Target: Type IV pilin PilA, from Enterobacteriaceae (the sequence may be one domain of it): MGIIAILSAIGIPAYENYLRKAALTDLLQTFVPYRTAIELCALDHGGLTPCDGGSNGIPSPTTTRYLSAMSVAKGVVTLTGQESLNGLGVTLTPTWDNAEGVTGWQRVCTITGNSALQQACEDVFRVK
Starting design, a minibinder: SEEEMEEIMLEMVDEFNDRYDEFFERQKKLRKALAADPGSEEAREEFEEFSNREYKSLKKSHEEAQEYFEEFLEALEN

Co-folded model of the target and the binder:
């Protein structure tokens, strides 16, 4: 039983770090159009209160291969992972300034009992 | 070889993350310009066109990297 046969028989454990970060990059890409729309919504309305998913130019919540659920409420985006991201939650909160509008984003990665996924989430979601 | 391949793919992910950082920084500059002149159609169009164009480019590059990795895995199985 060679190394290639072992890799085939047990999936792709040798690439777990890459697959984790690639899935998180896919999740980050899903977030980007919501970020753009939320920032415009907040500017147009002078605040984040009306900036909900499916309203004010913000896309409706969606699902993807790696995203089982998401929400946008008052500009706060929540993402629930699935597949290789099972158990991951990501909360993205806009930073509001009365003079400049949305000036940045804060990220909280929440995972139970998976420090590797926690670290990868923080490495990929470097929003500020 | 498999460790080298993972290292290559992780470097590509790091490069994509760096490009997203650049995208967010430029988007931030355009957002600030728009916030300073909220009635400007030109500032709004620049923010929206940059955001859409760069997002599509980054998304396509990531998809191409994933296709490259899938082709590598298929080659290993054959």
């Amino acid at each position: 039983m060679g190394i290639i046969a072992i890799l085939s028989a047990i999936g792709i454990p040798a690439y777990e770090n890459y697959l984790r970060k690639a899935a998180l990059t896919d999740l980050l890409q899903t977030f980007v159009p919501y970020r753009t729309a939320i920032e415009l919504c907040a500017l147009d309305h002078g605040g984040l209160t009306p900036c909900d998913g499916g309203s004010n130019g913000i896309p409706s919540p969606t699902t993807t291969r790696y995203l089982s659920a998401m929400s946008v409420a008052k500009g706060v985006v929540t993402l629930t992972g699935q597949e290789s991201l099972n158990g991951l939650g990501v909360t993205l909160t806009p930073t509001w300034d009365n003079a400049e509008g949305v000036t940045g984003w804060q990220r909280v990665c929440t995972i139970t009992g998976n420090s590797a996924l926690q670290q990868a989430c923080e490495d990929v979601f470097r929003v500020k | 070889s498999e460790e080298e391949m993972e290292e290559i793919m992780l470097e590509m992910v790091d490069e994509f993350n760096d490009r997203y950082d650049e995208f967010f920084e430029r988007q931030k500059k355009l957002r600030k310009a728009l916030a300073a002149d909220p009635g400007s159609e030109e500032a709004r169009e620049e923010f929206e066109e940059f955001s859409n164009r760069e997002y599509k480019s980054l998304k396509k590059s990531h998809e191409e990297a994933q296709e490259y990795f899938e082709e590598f895995l298929e080659a290993l199985e054959n």

The structures described here are modelled, and whether a mutation strengthens, weakens or leaves binding unchanged was decided by computation, not by experiment.

What happens when the starting design, which is the first parent, takes E6Q and E25D on its first helix and Y55F on its second? The variant is predicted to be harmless, neither better nor worse, so the parent stays as it is. In the parent, E6 rests against the target's Y15, and its side chain hydrogen-bonds to the backbone of target N17 and Y18. Q6 gives this up and lies against target G11 and A14. D25 forms a salt bridge with target K128, where E25 had no steady contact. F55 lacks Y55's hydroxyl and its hydrogen bond to the backbone of target Q29, but still covers Q29, V32 and P33. The new charge pair may offset the lost hydrogen bonds.

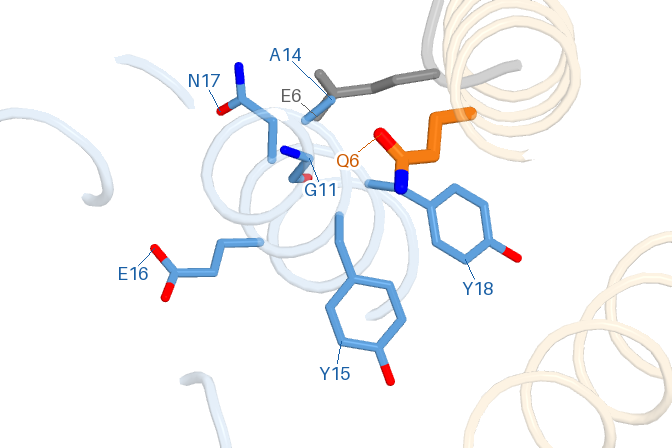
Close-up of E6Q, with the old side chain in gray, the new one in orange and target residues G11, A14, Y15, E16, N17 and Y18 in blue. In every panel, a dashed line is a polar contact in that particular model; the text goes by what most predictions agree on, which may be fewer bonds.

How does the parent respond to D18E on helix 1 together with F47L and L76F on helix 2? No change in binding is predicted, and the parent is kept. D18 forms a salt bridge with target R126; E18, though still acidic, only grazes it. F47 lies against target T36 and L40, and L47 keeps just L40. At position 76, a marginal touch on target Y15 becomes a marginal touch on I10. One likely reason for the small effect is that leucine at 47 is still greasy enough to cover L40.

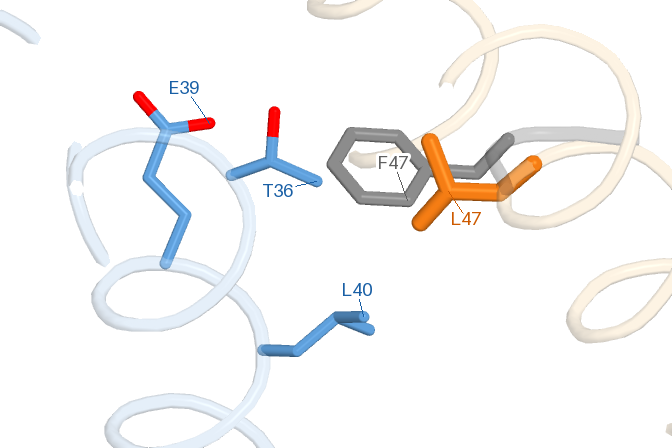
Close-up of F47L beside target residues T36, E39 and L40.

Can M5Y and F24R on helix 1 be combined with L73I on helix 2? They can, with no predicted gain or loss, and the parent does not change. F24 covers target L28, V32 and R35. R24 puts a positive charge close to target R35, which should repel it, yet it also forms a salt bridge with target E39 and a side-chain hydrogen bond to the backbone of K128. Those attractions plausibly balance the repulsion. Y5 touches target Y15 more lightly than M5 did, and I73 leaves Y15 for L7.

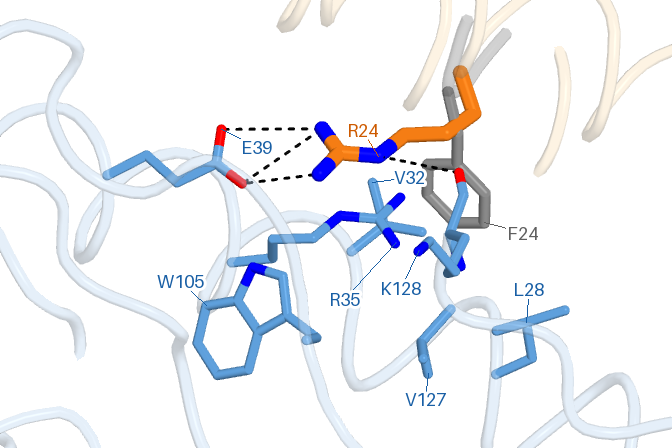
Close-up of F24R among target residues L28, V32, R35, E39, W105, V127 and K128.

What do three aromatic mutations do at once: M9F and R31Y on helix 1, and H62F on helix 2? This variant is predicted to hold level with the parent, which remains in place. The binder settles somewhat differently in the model. F9 keeps M9's contact with target Y18 and adds A22. R31 has a salt bridge with target E39 and a hydrogen bond to the backbone of V102. Y31 gives up the charge pair but hydrogen-bonds to the backbone of both E39 and V102, and also lies against L43 and G101. F62 loses H62's hydrogen bond to the backbone of A22 while staying near T25 and Q29. Gains and losses may simply cancel.

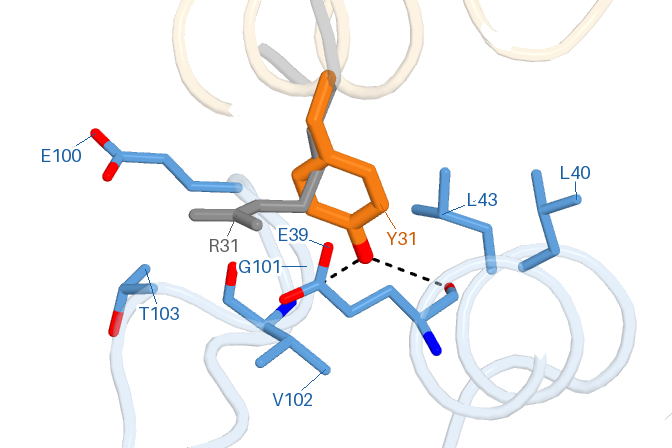
Close-up of R31Y with target residues E39, L40, L43, E100, G101, V102 and T103.

And what if M9W and D14W bring two tryptophans to helix 1, with L76F on helix 2? A large predicted loss follows, and the parent is retained. W9 still reaches target Y18 and A22, much as F9 did. D14 lies close to target K21 and R126 without firm contact, and W14 only brushes R126. M9F and L76F have both appeared in harmless variants, so suspicion falls on D14W or on the larger ring at 9, though nothing here separates them. A plausible reason is the loss of a negative charge beside two positive target residues.

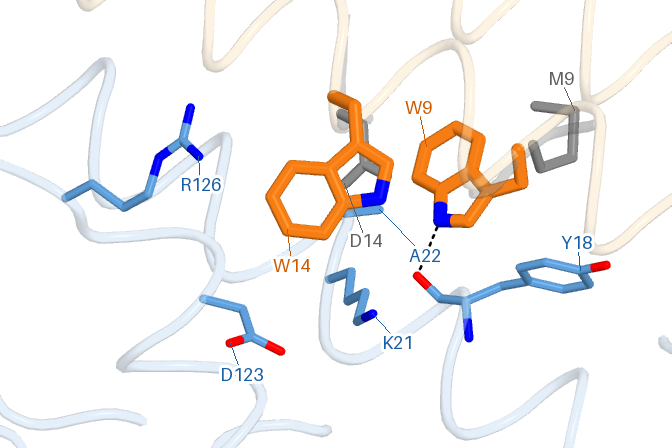
Close-up of M9W and D14W near target residues Y18, K21, A22, D123 and R126.

What is the effect of F23P and K32P within helix 1, plus F72G on helix 2? Binding is predicted to be far weaker, and the parent stands. F23 sits against target V32, and P23 has no steady contact. K32 was only near target E100, and P32 reaches nothing. F72 covers target Y15, while G72, with no side chain to offer, just touches I4. Proline disrupts helices, so two of them inside helix 1 probably disturb the surface that carries most of the contacts. The share owed to F72G is unknown.

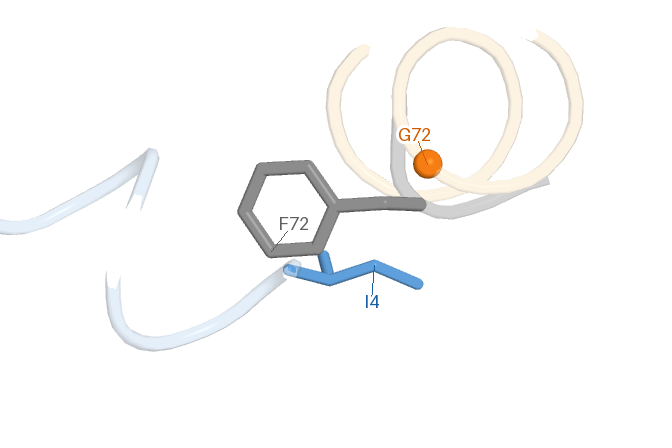
Close-up of F72G near target residue I4, with the old binder laid onto the new pose.

How does the parent fare with V13G and D18S on helix 1 and R44L on helix 2? Badly: the predicted loss is large, and none of the three is carried forward. V13 touches target Y18 and K21, and G13 touches nothing steadily. S18 cannot form D18's salt bridge with target R126, and L44 cannot form R44's with target D44. D18E also weakened the R126 contact and was harmless, so that loss alone is a doubtful explanation. Glycine, which both removes a side chain and loosens a helix, may matter more.

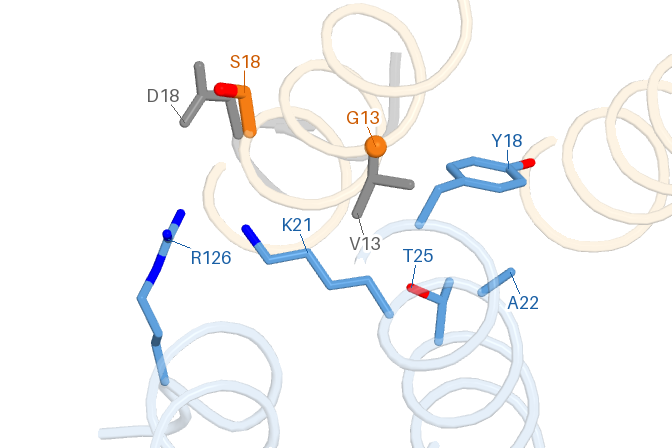
Close-up of V13G and D18S with target residues Y18, K21, A22, T25 and R126.

Does the parent accept R31K on helix 1 with S51I and K59Y on helix 2? There is a predicted loss, smaller than the previous one but plain, and the parent stays. K31 keeps both the salt bridge with target E39 and the hydrogen bond to the backbone of V102, yet no longer lies snugly against either residue. I51 gains contact with target T36, and Y59 still covers Q29 as K59 did. Lysine's slimmer end may cover less surface than arginine's, but the binder also shifts, and the other two mutations share the blame.

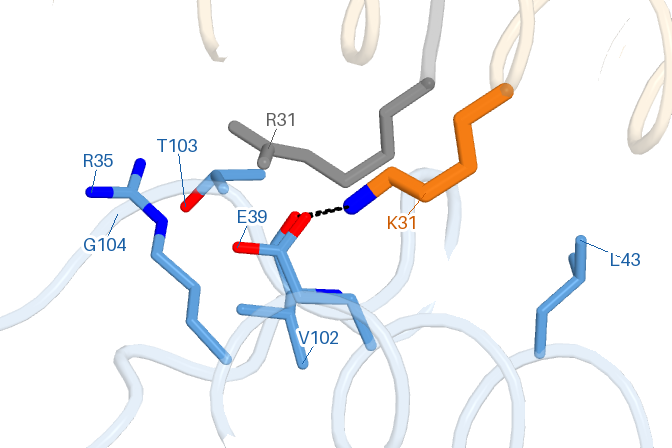
Close-up of R31K with target residues R35, E39, L43, V102, T103 and G104.

What follows from D21W, F23V and L34K, all on helix 1? The variant is predicted to be very harmful, and the parent is unchanged. W21 looks well placed: it touches target L28, F125, R126 and K128, and its side chain hydrogen-bonds to the backbone of V124. What it lacks is D21's salt bridge with R126. V23 is too short to keep F23's contact with target V32, while K34 still lies against L43. Losing the acid and the ring may outweigh the new contacts, but the three mutations are not separated.

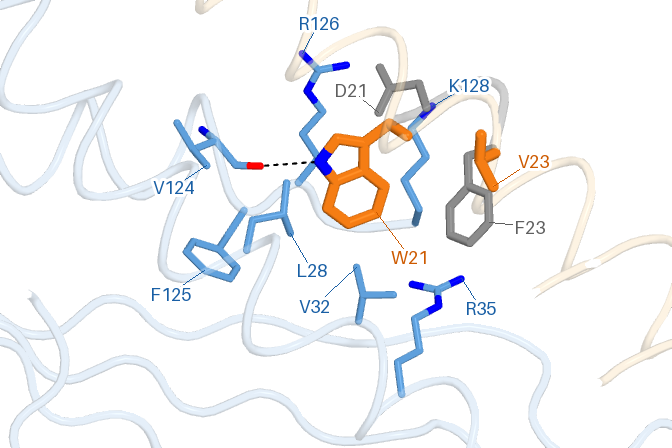
Close-up of D21W and F23V among target residues L28, V32, R35, V124, F125, R126 and K128.

How do E2R on helix 1 and R44K and F69I on helix 2 behave together? They are predicted to be harmless, and the parent is kept. R2 rests on the same target residues as E2, A14 and Y15, despite its opposite charge. K44 preserves the salt bridge with target D44 and adds contact with L40. F69 covers target Y15, Y18 and L19; I69 holds on to Y18 and reaches I3. The swaps at 44 and 69 keep the character of the side chain, positive and greasy respectively, which fits the small effect.

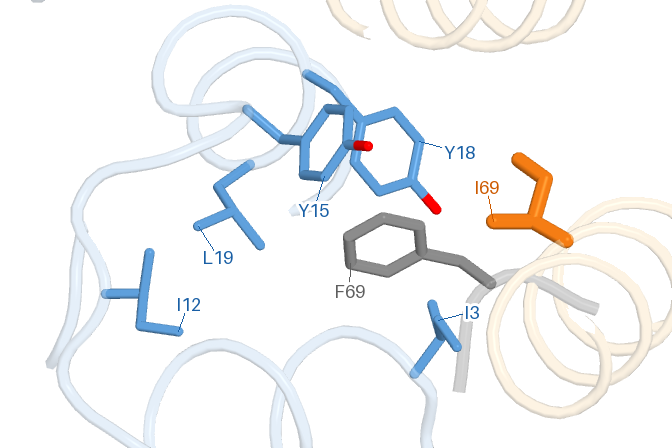
Close-up of F69I with target residues I3, I12, Y15, Y18 and L19.

What becomes of binding with Q27L on helix 1 and Y55L and L76V on helix 2? The prediction is a large loss, so the parent remains. Q27 hydrogen-bonds to target R35 and T36, while L27 can only touch T36. L55 loses Y55's hydrogen bond to the backbone of target Q29 but stays against V32 and P33. V76 moves to L7. Y55F gave up that same hydrogen bond harmlessly, so Q27L, which puts a greasy side chain where a polar one was bonding, is a likelier culprit, though not a proven one.

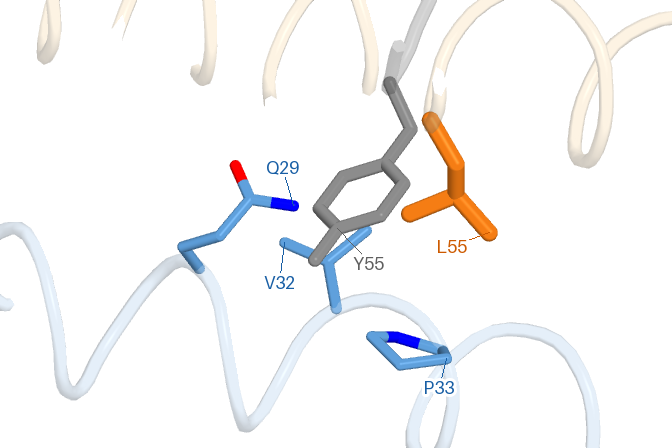
Close-up of Y55L with target residues Q29, V32 and P33.

What do E2K and K28N on helix 1 and S51A on helix 2 change? Nothing that shows in predicted binding, and the parent carries on. E2 lies against target A14 and Y15, whereas K2 only grazes L7. N28 and A51, like K28 and S51 before them, make marginal contacts. The binder shifts in the model, and V13 and F16 pick up contacts with target T25, L28 and Q29. Those may make up for what is lost at the start of the helix.

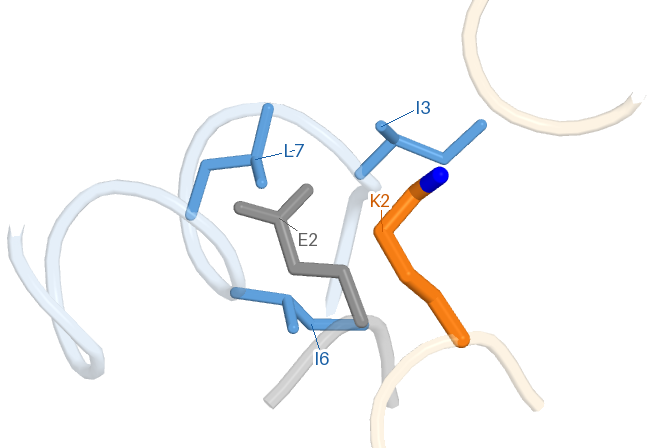
Close-up of E2K near target residues I3, I6 and L7, with the old binder laid onto the new pose.

How does the parent take E6D and F24M on helix 1 with F69M on helix 2? Predicted binding falls sharply, and the parent stays. D6 loses the hydrogen bonds to the backbone of target N17 and Y18 and rests on A14. M24 drops L28 and V32, keeping R35 and adding V127. M69 keeps only Y18 of F69's three partners. Positions 6, 24 and 69 have each accepted another replacement, so no single contact explains the result; trimming all three at once may be the problem.

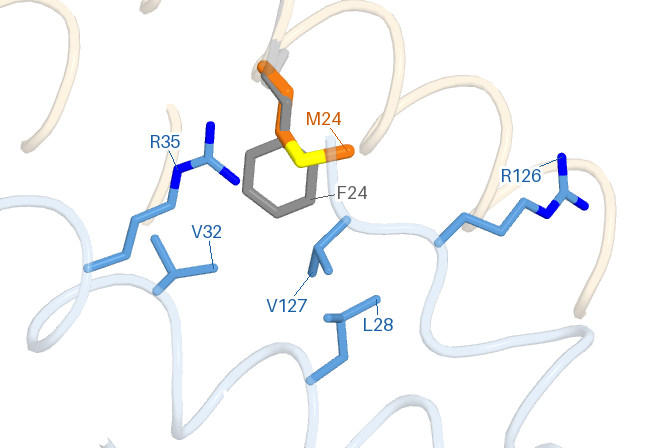
Close-up of F24M with target residues L28, V32, R35, R126 and V127.

What if L10K on helix 1 joins Y55I and F69W on helix 2? No predicted change results, and the parent is not replaced. L10 touches target N17 and Y18, but K10 has no steady partner. I55 lacks the hydrogen bond to the backbone of Q29, yet covers V32 and T36. W69 exchanges Y15, Y18 and L19 for A22. The binder sits differently here, with V13 newly against V124, but the contacts do not clearly explain why so much rearrangement costs nothing.

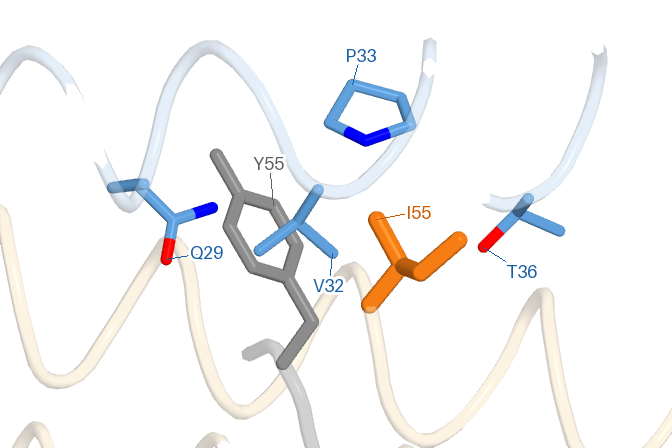
Close-up of Y55I with target residues Q29, V32, P33 and T36.

Where do E6D, M9Q and L10F, all on helix 1, leave the design? Level with the parent by prediction, so the parent holds its place. D6 trades E6's backbone hydrogen bonds for one to the target's Y18 side chain. Q9 keeps M9's contact with Y18 and adds K21, while F10 loses L10's hold on N17 and Y18. The binder shifts, and D14 now forms a salt bridge with target R126. That extra charge pair could help to balance the losses.

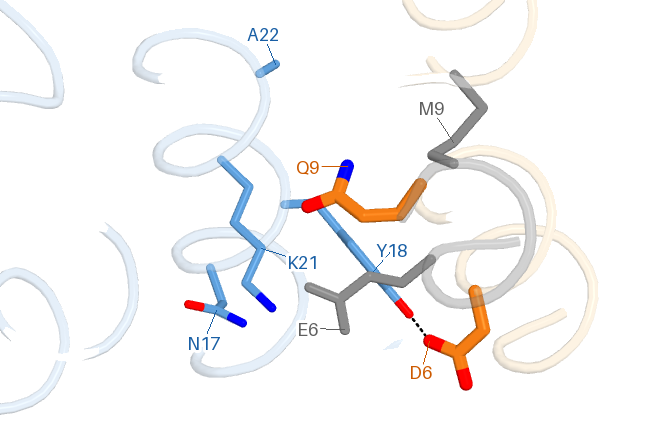
Close-up of E6D and M9Q near target residues N17, Y18, K21 and A22, with the old binder laid onto the new pose.

Can E6A and V13E on helix 1 be paired with H62Q on helix 2? Yes, harmlessly by prediction, and the parent is still unchanged. A6 cannot make E6's hydrogen bonds but remains against target A14 and Y15. E13 keeps V13's contacts with target Y18 and K21, adds A22 and hydrogen-bonds to T25. Q62 replaces H62's contacts with a hydrogen bond to Q29. An acid near the positive K21 is a sensible match, which may compensate for what A6 gives up.

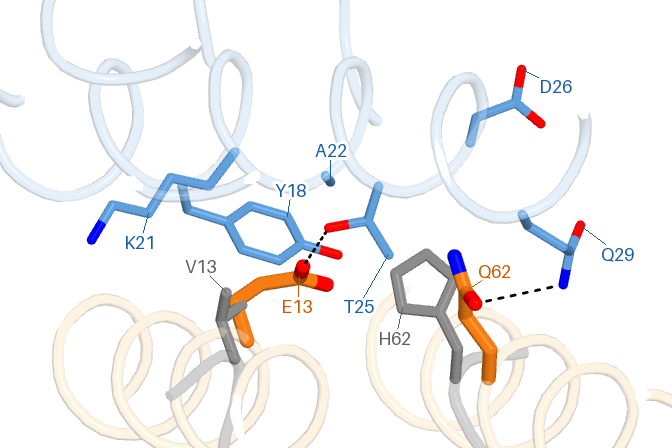
Close-up of V13E and H62Q with target residues Y18, K21, A22, T25, D26 and Q29.

What does N17L add when it joins M9F and R31Y, all on helix 1? This variant brings a predicted gain, and all three mutations are carried into a new parent. As before, F9 reaches target Y18 and A22, and Y31 hydrogen-bonds to the backbone of E39 and V102 while lying against L43 and G101. N17 touched only target R126; L17 covers V124 as well. M9F and R31Y were merely harmless alongside H62F, so the difference comes from adding N17L, leaving H62 alone, or both. Greasy leucine against V124 is a reasonable partial explanation.

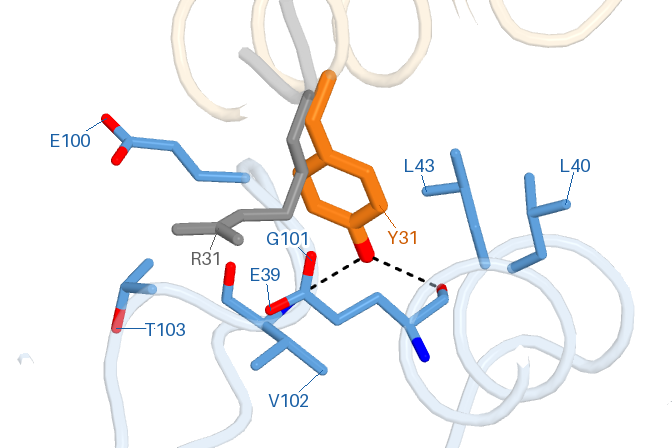
Close-up of R31Y in this variant, with target residues E39, L40, L43, E100, G101, V102 and T103.

How does the new parent respond to V13Q and Y20F on helix 1 and E70R on helix 2? It is predicted to improve again, and all three mutations are kept. V13 has only a faint touch on target T25 in this parent; Q13 lies against Y18 and K21 and hydrogen-bonds to T25. F20 loses Y20's hydrogen bond to the backbone of R126 but covers Q29 along with L28 and V32. Neither E70 nor R70 has a steady target contact. The polar reach of Q13 may contribute, but the three are not separated, and the binder shifts as well.

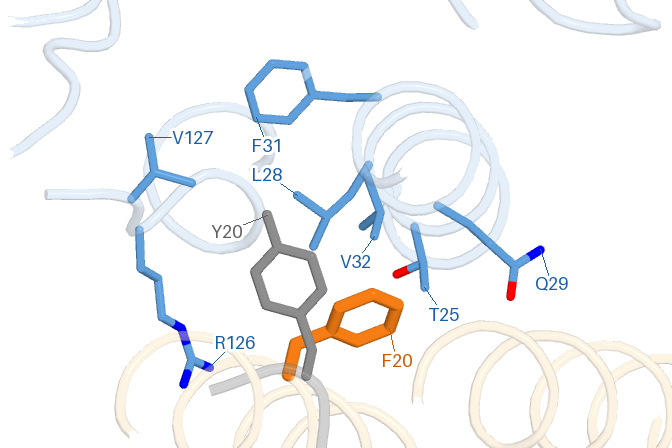
Close-up of Y20F with target residues T25, L28, Q29, F31, V32, R126 and V127.

Which design is the overall best? It is the last variant, carrying M9F, V13Q, N17L, Y20F, R31Y and E70R, and it is predicted to bind better than the start: SEEEMEEIFLEMQDEFLDRFDEFFERQKKLYKALAADPGSEEAREEFEEFSNREYKSLKKSHEEAQEYFREFLEALEN

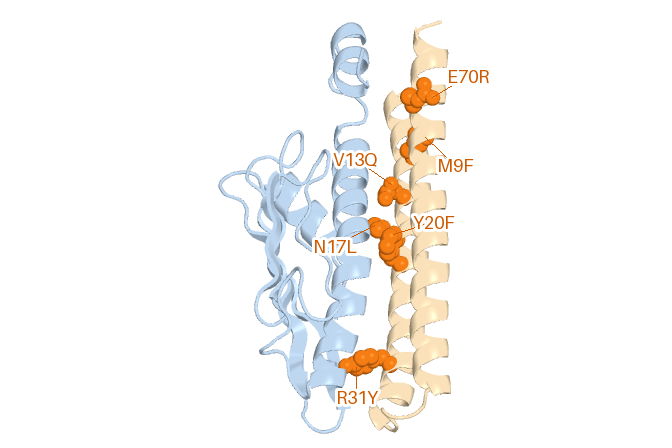
The whole final complex, with the target in pale blue, the binder in pale orange and the side chains that differ from the start shown as orange spheres.

So what does this target want from a binder? The predictions favor a first helix that does most of the work. Its rings at 20, 23 and 24 cover target L28, V32 and R35; both replacements of F23 came in variants with large predicted losses, so a ring is the safer choice there. Position 31 suits tyrosine, which reaches the backbone of E39 and V102, better than lysine. Position 13 favors a longer polar side chain near Y18, K21 and T25, and position 17 a greasy one against V124.

Acids at 14, 18 and 21 suit the positive R126, although D18E was tolerated. A polar residue at 27 suits R35 and T36, and a positive one at 44 suits D44. Positions 2, 6, 10, 55 and 69 are more forgiving, though some changes at 6, 55 and 69 also appeared in poor combinations.

It seems best to avoid proline or glycine inside the first helix, tryptophan in place of its acids, and trimming several contacts at once. Most of these lessons come from grouped mutations, so they are leanings rather than rules.